A lysine on one of the target's helices stood out at this site: in the starting model, both chains of the antibody reached for it. The target was a saccharopine dehydrogenase NADP-binding domain-containing protein from Vagococcus fluvialis, possibly just one domain of it, and the binder was an antibody Fv. All structures and changes in binding described here were computed, not measured.

Target sequence: MKNKLLIIGGHGAVGSIILKDLIRKGIPESKIVIAGRNKEKMAAFIKKEKLAIDYLTLDIHQPVDKEVLKDIRMILMCIDQVGTEFVSELINLKIDYVDIYS

Starting binder: VH: EVQLVESGGGLVQPGGSLRLSCAASGLTFSNSAISWVRQAPGKGLEWVSVFDSDGDTYNADSVKGRFTISRDNSKNTLYLQMNSLRAEDTAVYYCARKTGVRPFDVWGQGTTVTVSS VL: DIQMTQSPSSLSASVGDRVTITCRASQSDYKYLNWYQQKPGKAPKLLIYADSSLQSGVPSRFSGSGSGTDFTLTISSLQPEDFAIYYCQELDLVTDRTTFGPGTKVDIK

The predicted pose of the binder on its target:
């Protein structure tokens, strides 16, 4: 069901700080997913940080695949976005959205 | 709840072919990797093939060129086409789901393949 | 596929004993080590994932530890229902390819 938090850019400088703070505050790792374009970088980040979190391959500049986001309740945007098309698709999917950079 | 059900096993002669099915219920294949894992009588577990969450496929060296994994998302079903079967392919074949860093947290009951003259 | 090893191949123990099983796996920046239990005639059951994380519903007497190439499954106080074969598994987080260890049989003494 929709019960997961997706952190776009969660393996980056800003995203990793946010991610670690959420875990410290009691968000279960089983409910956290990071997203980005590079599988090797995300997998290496997860292993290096000894995390039991999931990752998704996602490019915010491409059309959203609804099945990829079906279990996502909320998205934290931790990279600079360009344009509003991605956010508009999230509204249609009833996914809560927070942009760290705004 | 989440279930995987294998079918299609049976007795086949060496050199023959079989197609195994893994029907899923309570899950979609999105964001899941589904593997075939086999166990010969009295032996350990051997990973055979995976259809990963990105749609890429990988086979173990022992079956490369002979087995093909495929997926039909509309039927929520995974297939393993087994060609050029050998006696050493005799095993119980399981399908098993991975979601993210959680490996095979859901297993089917298995289907038995016997390759014998 | 990298050949994994487990030690011992079998052991006998009494209820209440502390049991340790070791696994040697490949070195990788993006592979995790997992542990399964299998009872006769049943599919395997996940115990430990991501090197040391306990699967939901698995008793806390099970724990996983280790890093690099050397990993350990510990049963702190063996129970009658713990007699089974235990497998380690190496999972590639990028390709979802996996390799199982050869198994360790735990018998009642």
């Amino acid at each position: 069901m929709k019960n997961k938090l997706l952190i776009i850019g969660g393996h980056g400088a800003v995203g990793s700080i946010i991610l670690k703070d959420l875990i410290r505050k009691g968000i279960p790792e089983s409910k956290i997913v990071i997203a980005g374009r590079n599988k090797e970088k995300m997998a290496a980040f997860i292993k290096k940080e000894k995390l039991a979190i999931d990752y998704l391959t996602l490019d915010i500049h491409q059309p959203v695949d609804k099945e990829v986001l079906k279990d996502i309740r909320m998205i934290l945007m931790c990279i600079d976005q360009v344009g509003t098309e991605f956010v508009s698709e999230l509204i249609n999917l009833k996914i809560d959205y927070v942009d760290i950079y705004s | 709840e989440v279930q995987l059900v294998e079918s299609g096993g049976g007795l086949v002669q060496p050199g023959g072919s079989l197609r195994l099915s893994c029907a899923a219920s309570g899950l979609t294949f999105s964001n899941s990797a589904i593997s075939w894992v086999r166990q010969a009588p009295g032996k350990g577990l051997e990973w055979v093939s995976v259809f990963d969450s990105d749609g890429d496929t990988y086979n173990a060296d022992s079956v490369k060129g002979r087995f093909t994994i495929s997926r039909d998302n509309s039927k929520n079903t995974l297939y393993l086409q087994m060609n050029s079967l050998r006696a050493e392919d005799t095993a119980v074949y399981y399908c098993a789901r991975k979601t993210g860093v959680r490996p095979f947290d859901v297993w089917g009951q298995g289907t038995t393949v016997t390759v014998s003259s | 596929d990298i050949q994994m090893t487990q030690s011992p191949s079998s052991l006998s123990a009494s209820v209440g004993d502390r049991v340790t099983i070791t696994c040697r796996a490949s070195q990788s920046d993006y592979k995790y080590l997992n542990w399964y239990q299998q009872k006769p005639g049943k599919a395997p059951k996940l115990l430990i994932y991501a090197d040391s994380s306990l699967q939901s519903g698995v008793p806390s007497r099970f724990s996983g530890s280790g890093s690099g190439t050397d990993f350990t499954l510990t049963i702190s106080s063996l129970q009658p229902e713990d007699f089974a074969i235990y497998y380690c598994q190496e999972l590639d987080l990028v390709t979802d390819r996996t390799t199982f260890g050869p198994g360790t049989k735990v018998d009642i003494k």

Residues are numbered sequentially along each chain, with no antibody numbering scheme. The lysine was target K39, which formed salt bridges with heavy D52 and heavy D54. Farther along the helix, target K47 paired with light D51, while heavy V101 lay against target A52 and I53. Each mutant was built on, and compared with, the best design so far, called the working design.

## Heavy D54E + light Y32W + light S53G

Heavy D54 paired with target K39, and light S53 grazed target A52. Light Y32 packed against target I46 and K47 and hydrogen-bonded to the backbone of target I46 and L51. Together, the mutations left a weaker predicted binder and were dropped.

The glutamate kept the salt bridge and reached target T57, while the glycine made no lasting contact. The tryptophan spread onto target L51 and A52 but lost the hydrogen bonds. Its bulk may have fitted poorly, though no mutation could be blamed individually.

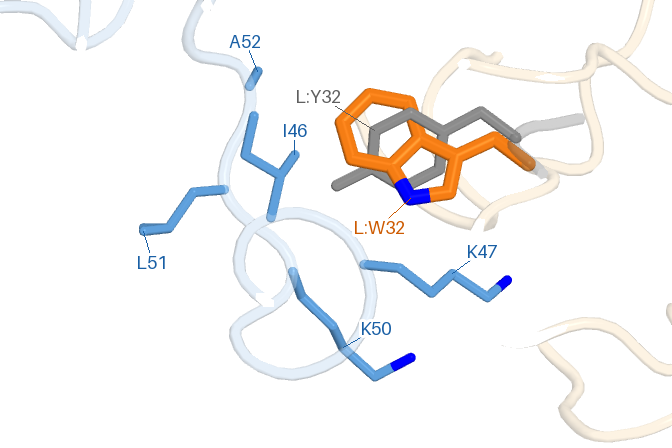
Light Y32W beside target I46, K47, L51 and A52, with the old side chain in gray, the new one in orange and target residues in blue. In every panel, a dashed line is a polar contact in that particular model; a bond that most other predictions lack is treated as absent in the text.

## Light Y30F

Light Y30, in CDR-L1, rested on target A43. With Y30F introduced, the predicted verdict was essentially no change, and the tyrosine stayed.

The phenylalanine lay across target E40, A43 and A44. The ring probably supplied what this helix surface needed, with little help from the hydroxyl.

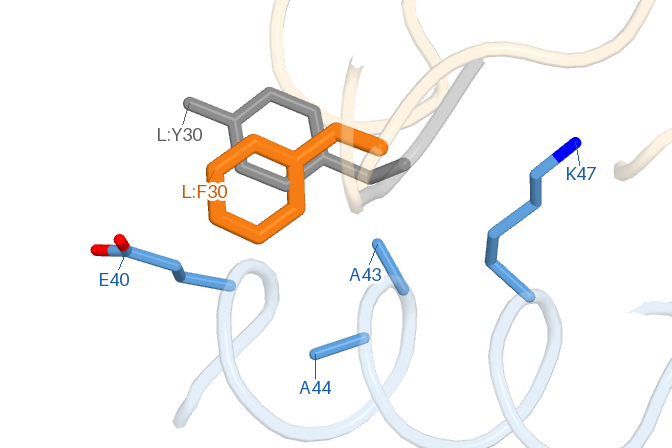
Light Y30F with target E40, A43, A44 and K47.

## Light S28R

Light S28 only brushed target K47. Predicted binding after S28R deteriorated, so the serine was kept.

The arginine found no stable partner, although light D96 gained a salt bridge to target K39. The contacts did not explain the loss; one possibility is that positive charge was unwelcome near target K47.

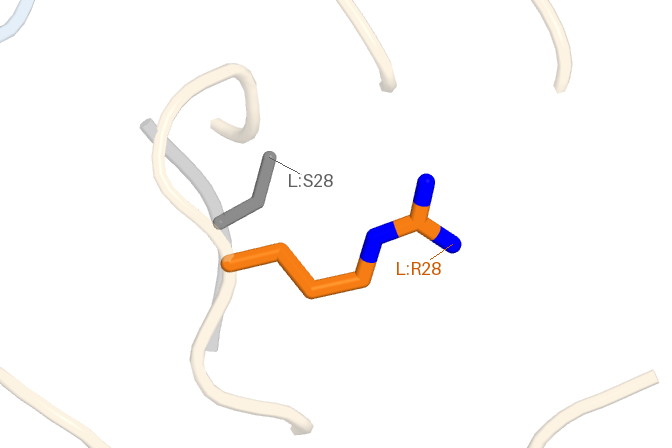
Light S28R, with no target residue close enough to draw.

## Heavy D56N

Heavy D56, in CDR-H2, had no lasting contact with the target. D56N left the binder stronger in the prediction, and this mutant became the working design.

The asparagine made no lasting contact either. Elsewhere, heavy D54 gained a hydrogen bond to target T57, heavy V101 packed against target Y55 and light L93 against target A43, while heavy V101 lost its backbone bond to target D54. The same gains had appeared with light Y30F to no benefit, so they were an incomplete explanation. Removing a charge from an acidic loop may have helped indirectly.

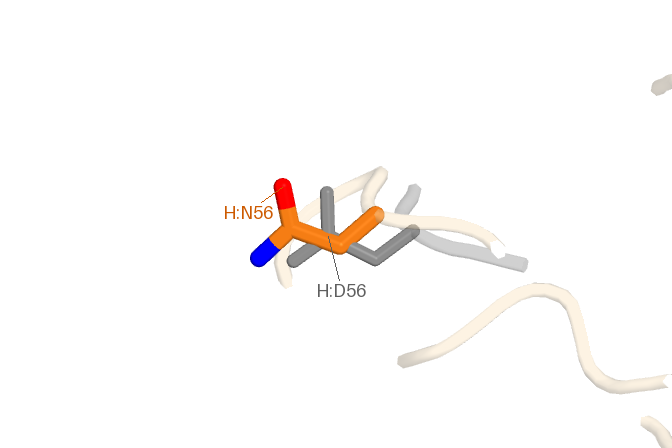
Heavy D56N, with no target residue near enough to be shown.

## Heavy G100W

Heavy G100, in CDR-H3, lightly touched target D54 and Y55. With G100W in place, the computed verdict was impairment, and the glycine stayed.

The tryptophan packed against target D54 and L56, but heavy V101 and light L93 both lost their packing on target Y55. The large ring probably bought its own contacts by displacing others.

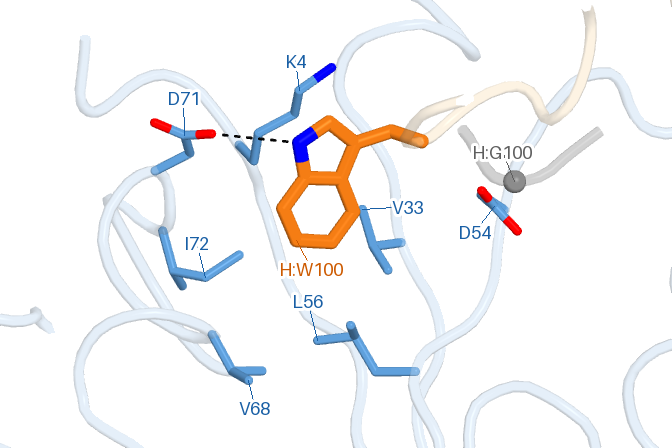
Heavy G100W among target K4, D54, L56, V68 and D71.

## Heavy T99R

Next door, heavy T99 just grazed target D54. Predicted binding after T99R improved, and the mutation joined heavy D56N in the working design.

The arginine reached target D71 and formed a salt bridge. That pairing plausibly outweighed the cost of sitting near the like charge of target K4.

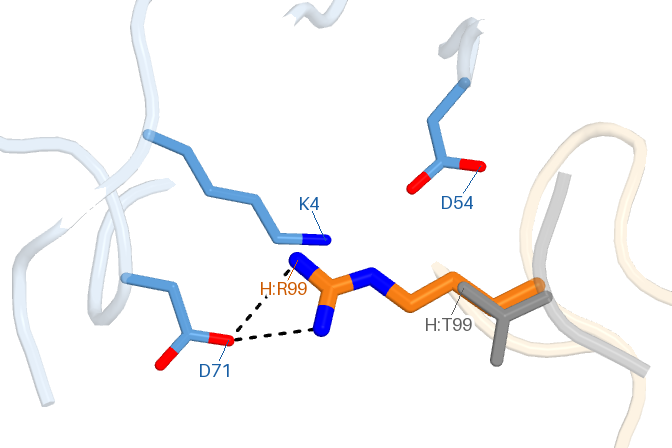
Heavy T99R with target K4, D54 and D71.

## Heavy T28V + heavy R102N + light L93V

Heavy T28 packed against target E67, and heavy R102 brushed target S30. Light L93 packed against target A43 and Y55, with a backbone hydrogen bond to the latter. The combination left a much weaker predicted binder and was discarded.

Heavy V28 still touched target E67, and heavy N102 only grazed target D54. Light V93 kept target A43 but lost target Y55 entirely, and heavy R99 lost its salt bridge. The shorter, branched valine at light 93 was a reasonable suspect, but it was not tested alone.

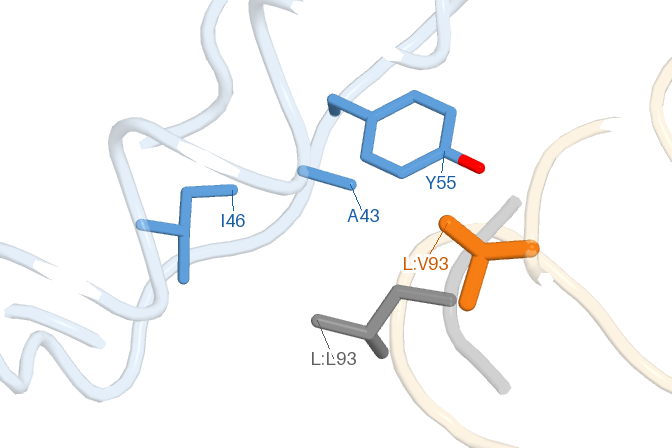
Light L93V with target A43, I46 and Y55.

## Heavy V101L

Heavy V101 nestled against target I46, A52, I53 and Y55. Once V101L was introduced, the predicted verdict was severe impairment, and the valine was retained.

The leucine kept most of that packing and made a backbone bond to target D54, but no longer packed against target Y55. Light L93 also lost its packing there, and heavy K98 its hydrogen bond. This hydrophobic spot seemed sized for valine, with a longer side chain enough to unsettle the neighbors.

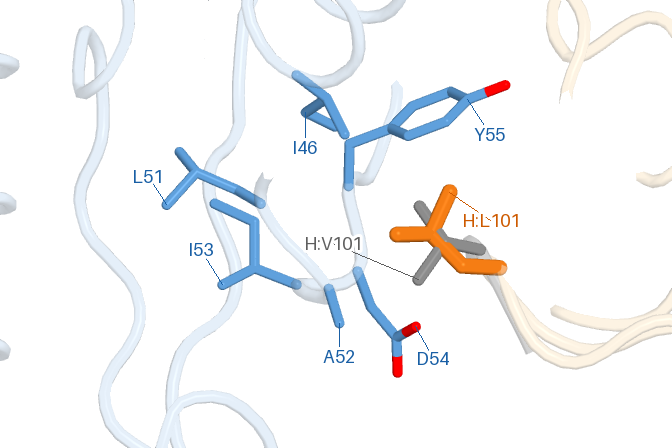
Heavy V101L with target I46, A52, I53, D54 and Y55.

## Light S28G

Light S28 still made only glancing contact with target K47. Predicted binding after S28G remained comparable, and the working design was unchanged.

The glycine brushed the same lysine. The serine side chain apparently contributed little, so the earlier loss with arginine more likely reflected added charge or bulk.

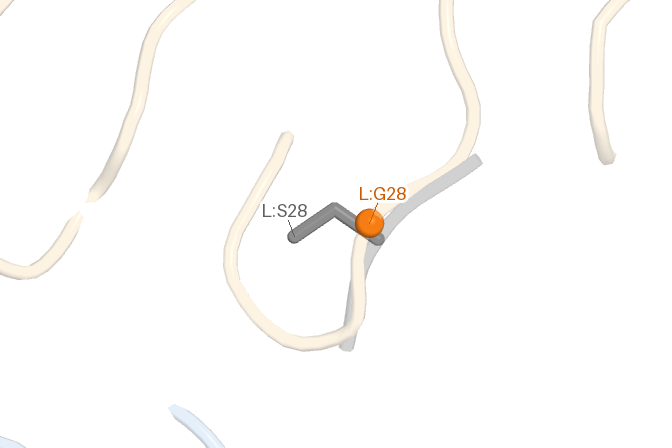
Light S28G, with no target residue within drawing range.

## Heavy D52N + heavy K98R + heavy R102K

By now heavy D52 only grazed target K39. Heavy K98 hydrogen-bonded to target Y55, and heavy R102 brushed target S30. These mutations left a stronger predicted binder, and all three entered the working design.

Heavy N52 still grazed the lysine, R98 kept the hydrogen bond, and K102 had no steady partner. The gains came nearby: heavy S53 hydrogen-bonded to target K39, heavy D54 packed against it, and heavy V101 recovered its backbone bond to target D54 while losing its packing on target Y55. The loops may have settled more favorably, but the credit belonged to the set.

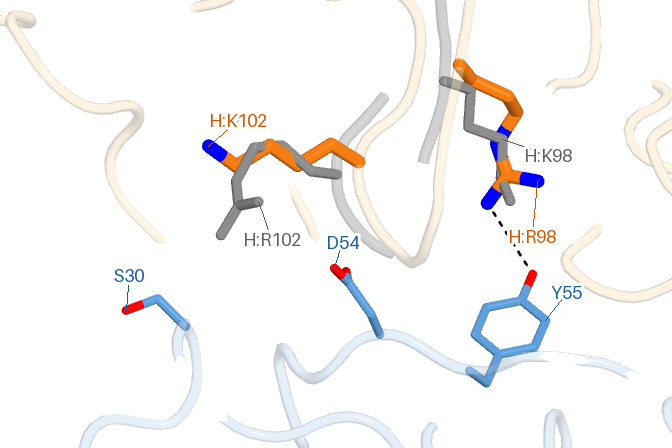
Heavy K98R and heavy R102K with target S30, D54 and Y55.

## Light L93F

Light L93, in CDR-L3, bridged target A43 on the helix and target Y55 on the strand. With L93F introduced, the computed verdict was impairment, so the leucine stayed.

The phenylalanine packed against target A43 and A44, giving up both the packing and the backbone bond at target Y55. Heavy-chain contacts shifted too. As with valine, the replacement held only the helix, suggesting that leucine had the right shape to span both surfaces.

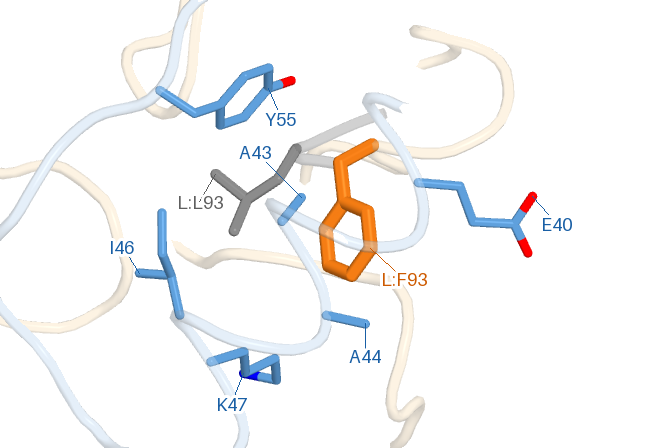
Light L93F with target A43, A44, I46 and Y55.

## Light Y32F

Light Y32 still packed against target I46 and K47 and hydrogen-bonded to the target backbone. Predicted binding after Y32F remained comparable, and the mutation was not carried forward.

The phenylalanine kept the packing without the hydrogen bonds. Those bonds therefore seemed to add little, perhaps because a hydroxyl must give up water to form them. Their loss was probably not what hurt the earlier mutant containing tryptophan here.

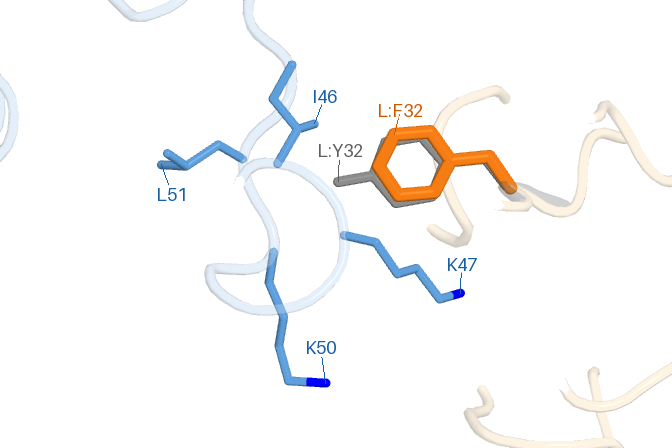
Light Y32F with target I46, K47, K50 and L51.

## Heavy G100F + light Y30N + light S53G

Heavy G100 grazed target D54 and Y55, light Y30 rested on target A43, and light S53 brushed target A52. The trio left a far weaker predicted binder and was set aside.

The phenylalanine packed against target D54 and L56, as tryptophan had. Light N30 barely reached the helix, light G53 had no lasting contact, and heavy R98 came close to the like charge of target K39. Crowding at heavy 100 and the missing ring at light 30 could both have contributed.

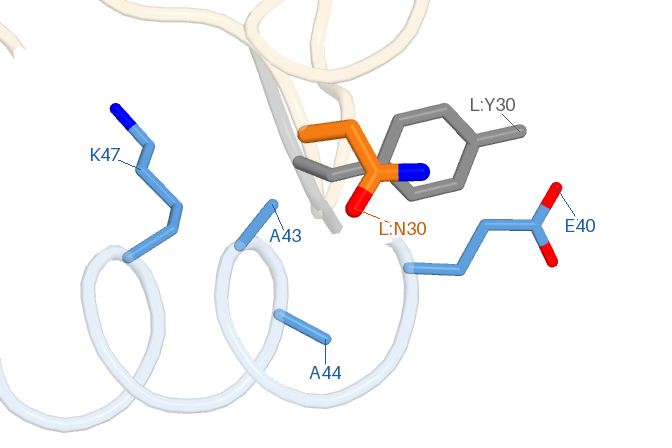
Light Y30N with target E40, A43, A44 and K47.

## Heavy T28S + heavy R98D + light L93E

Heavy T28 touched target E67, while heavy R98 and light L93 both engaged target Y55. With these mutations introduced, the predicted verdict was severe impairment, and none was kept.

The complex could not be modelled with confidence, so new contacts could not be read. Placing acids around target Y55, near the acidic target D54, may have been costly, but that remained a guess.

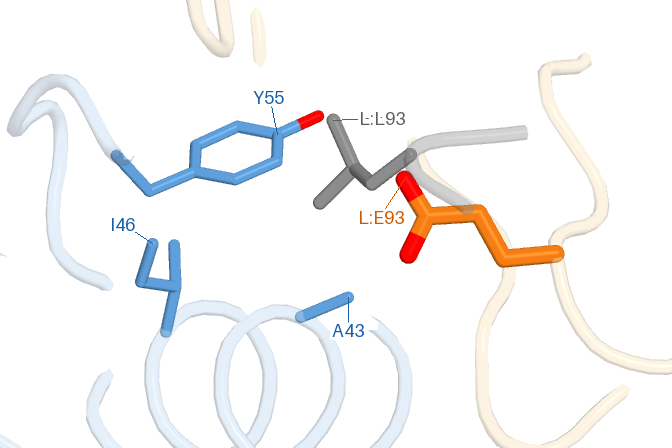
Light L93E, laid onto the earlier design's pose, with target A43, I46 and Y55.

## Light S52D

Light S52, in CDR-L2, had no steady contact with the target. Predicted binding after S52D remained comparable, and the serine stayed.

The aspartate found no partner either, which probably explained why its charge made so little difference.

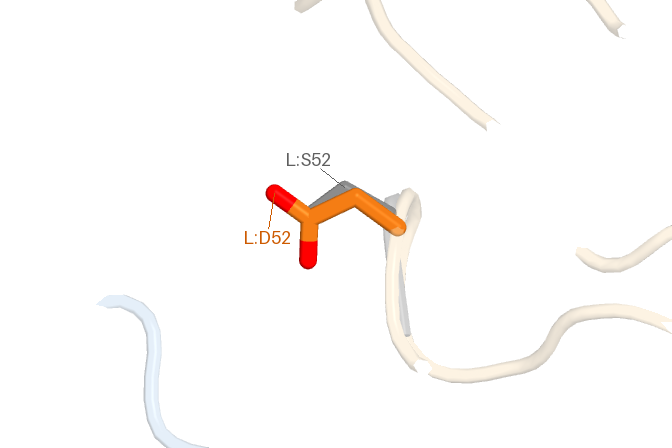
Light S52D, with no target residue close enough to appear.

## The resulting design

The best design overall carried heavy D52N + D56N + K98R + T99R + R102K, with the light chain unchanged. It was predicted to bind far better than the start, and its interface was modelled with confidence.

Final binder: VH: EVQLVESGGGLVQPGGSLRLSCAASGLTFSNSAISWVRQAPGKGLEWVSVFNSDGNTYNADSVKGRFTISRDNSKNTLYLQMNSLRAEDTAVYYCARRRGVKPFDVWGQGTTVTVSS VL: DIQMTQSPSSLSASVGDRVTITCRASQSDYKYLNWYQQKPGKAPKLLIYADSSLQSGVPSRFSGSGSGTDFTLTISSLQPEDFAIYYCQELDLVTDRTTFGPGTKVDIK

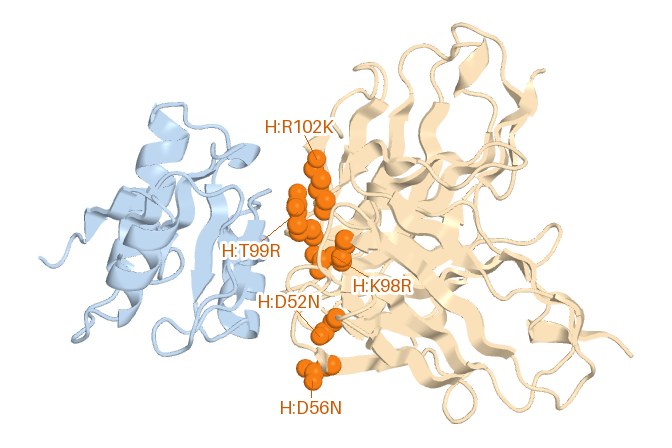
The whole final complex, with the target in pale blue, the binder in pale orange and side chains that differ from the start as orange spheres.

## What this target wanted

The predictions favored closely fitted hydrophobic side chains at the center: valine at heavy 101 against target A52 and I53, and leucine at light 93 spanning target A43 and Y55. Aromatic rings at light 30 and 32 covered the helix, with tyrosine and phenylalanine serving about equally.

Polar partners surrounded that core. Heavy D54 and light D96 paired with target K39, light D51 paired with target K47, and a long basic side chain at heavy 98 hydrogen-bonded to target Y55. Neutral asparagine was preferred to aspartate at heavy 56. Arginine was favored at heavy 99, although its salt bridge to target D71 was not among the final model's contacts.

The predictions argued against bulk at heavy 100, leucine at heavy 101, replacing the leucine at light 93, and arginine at light 28. Above all, they disfavored changes that loosened the hold of several residues on target Y55, even when the new side chain made contacts of its own.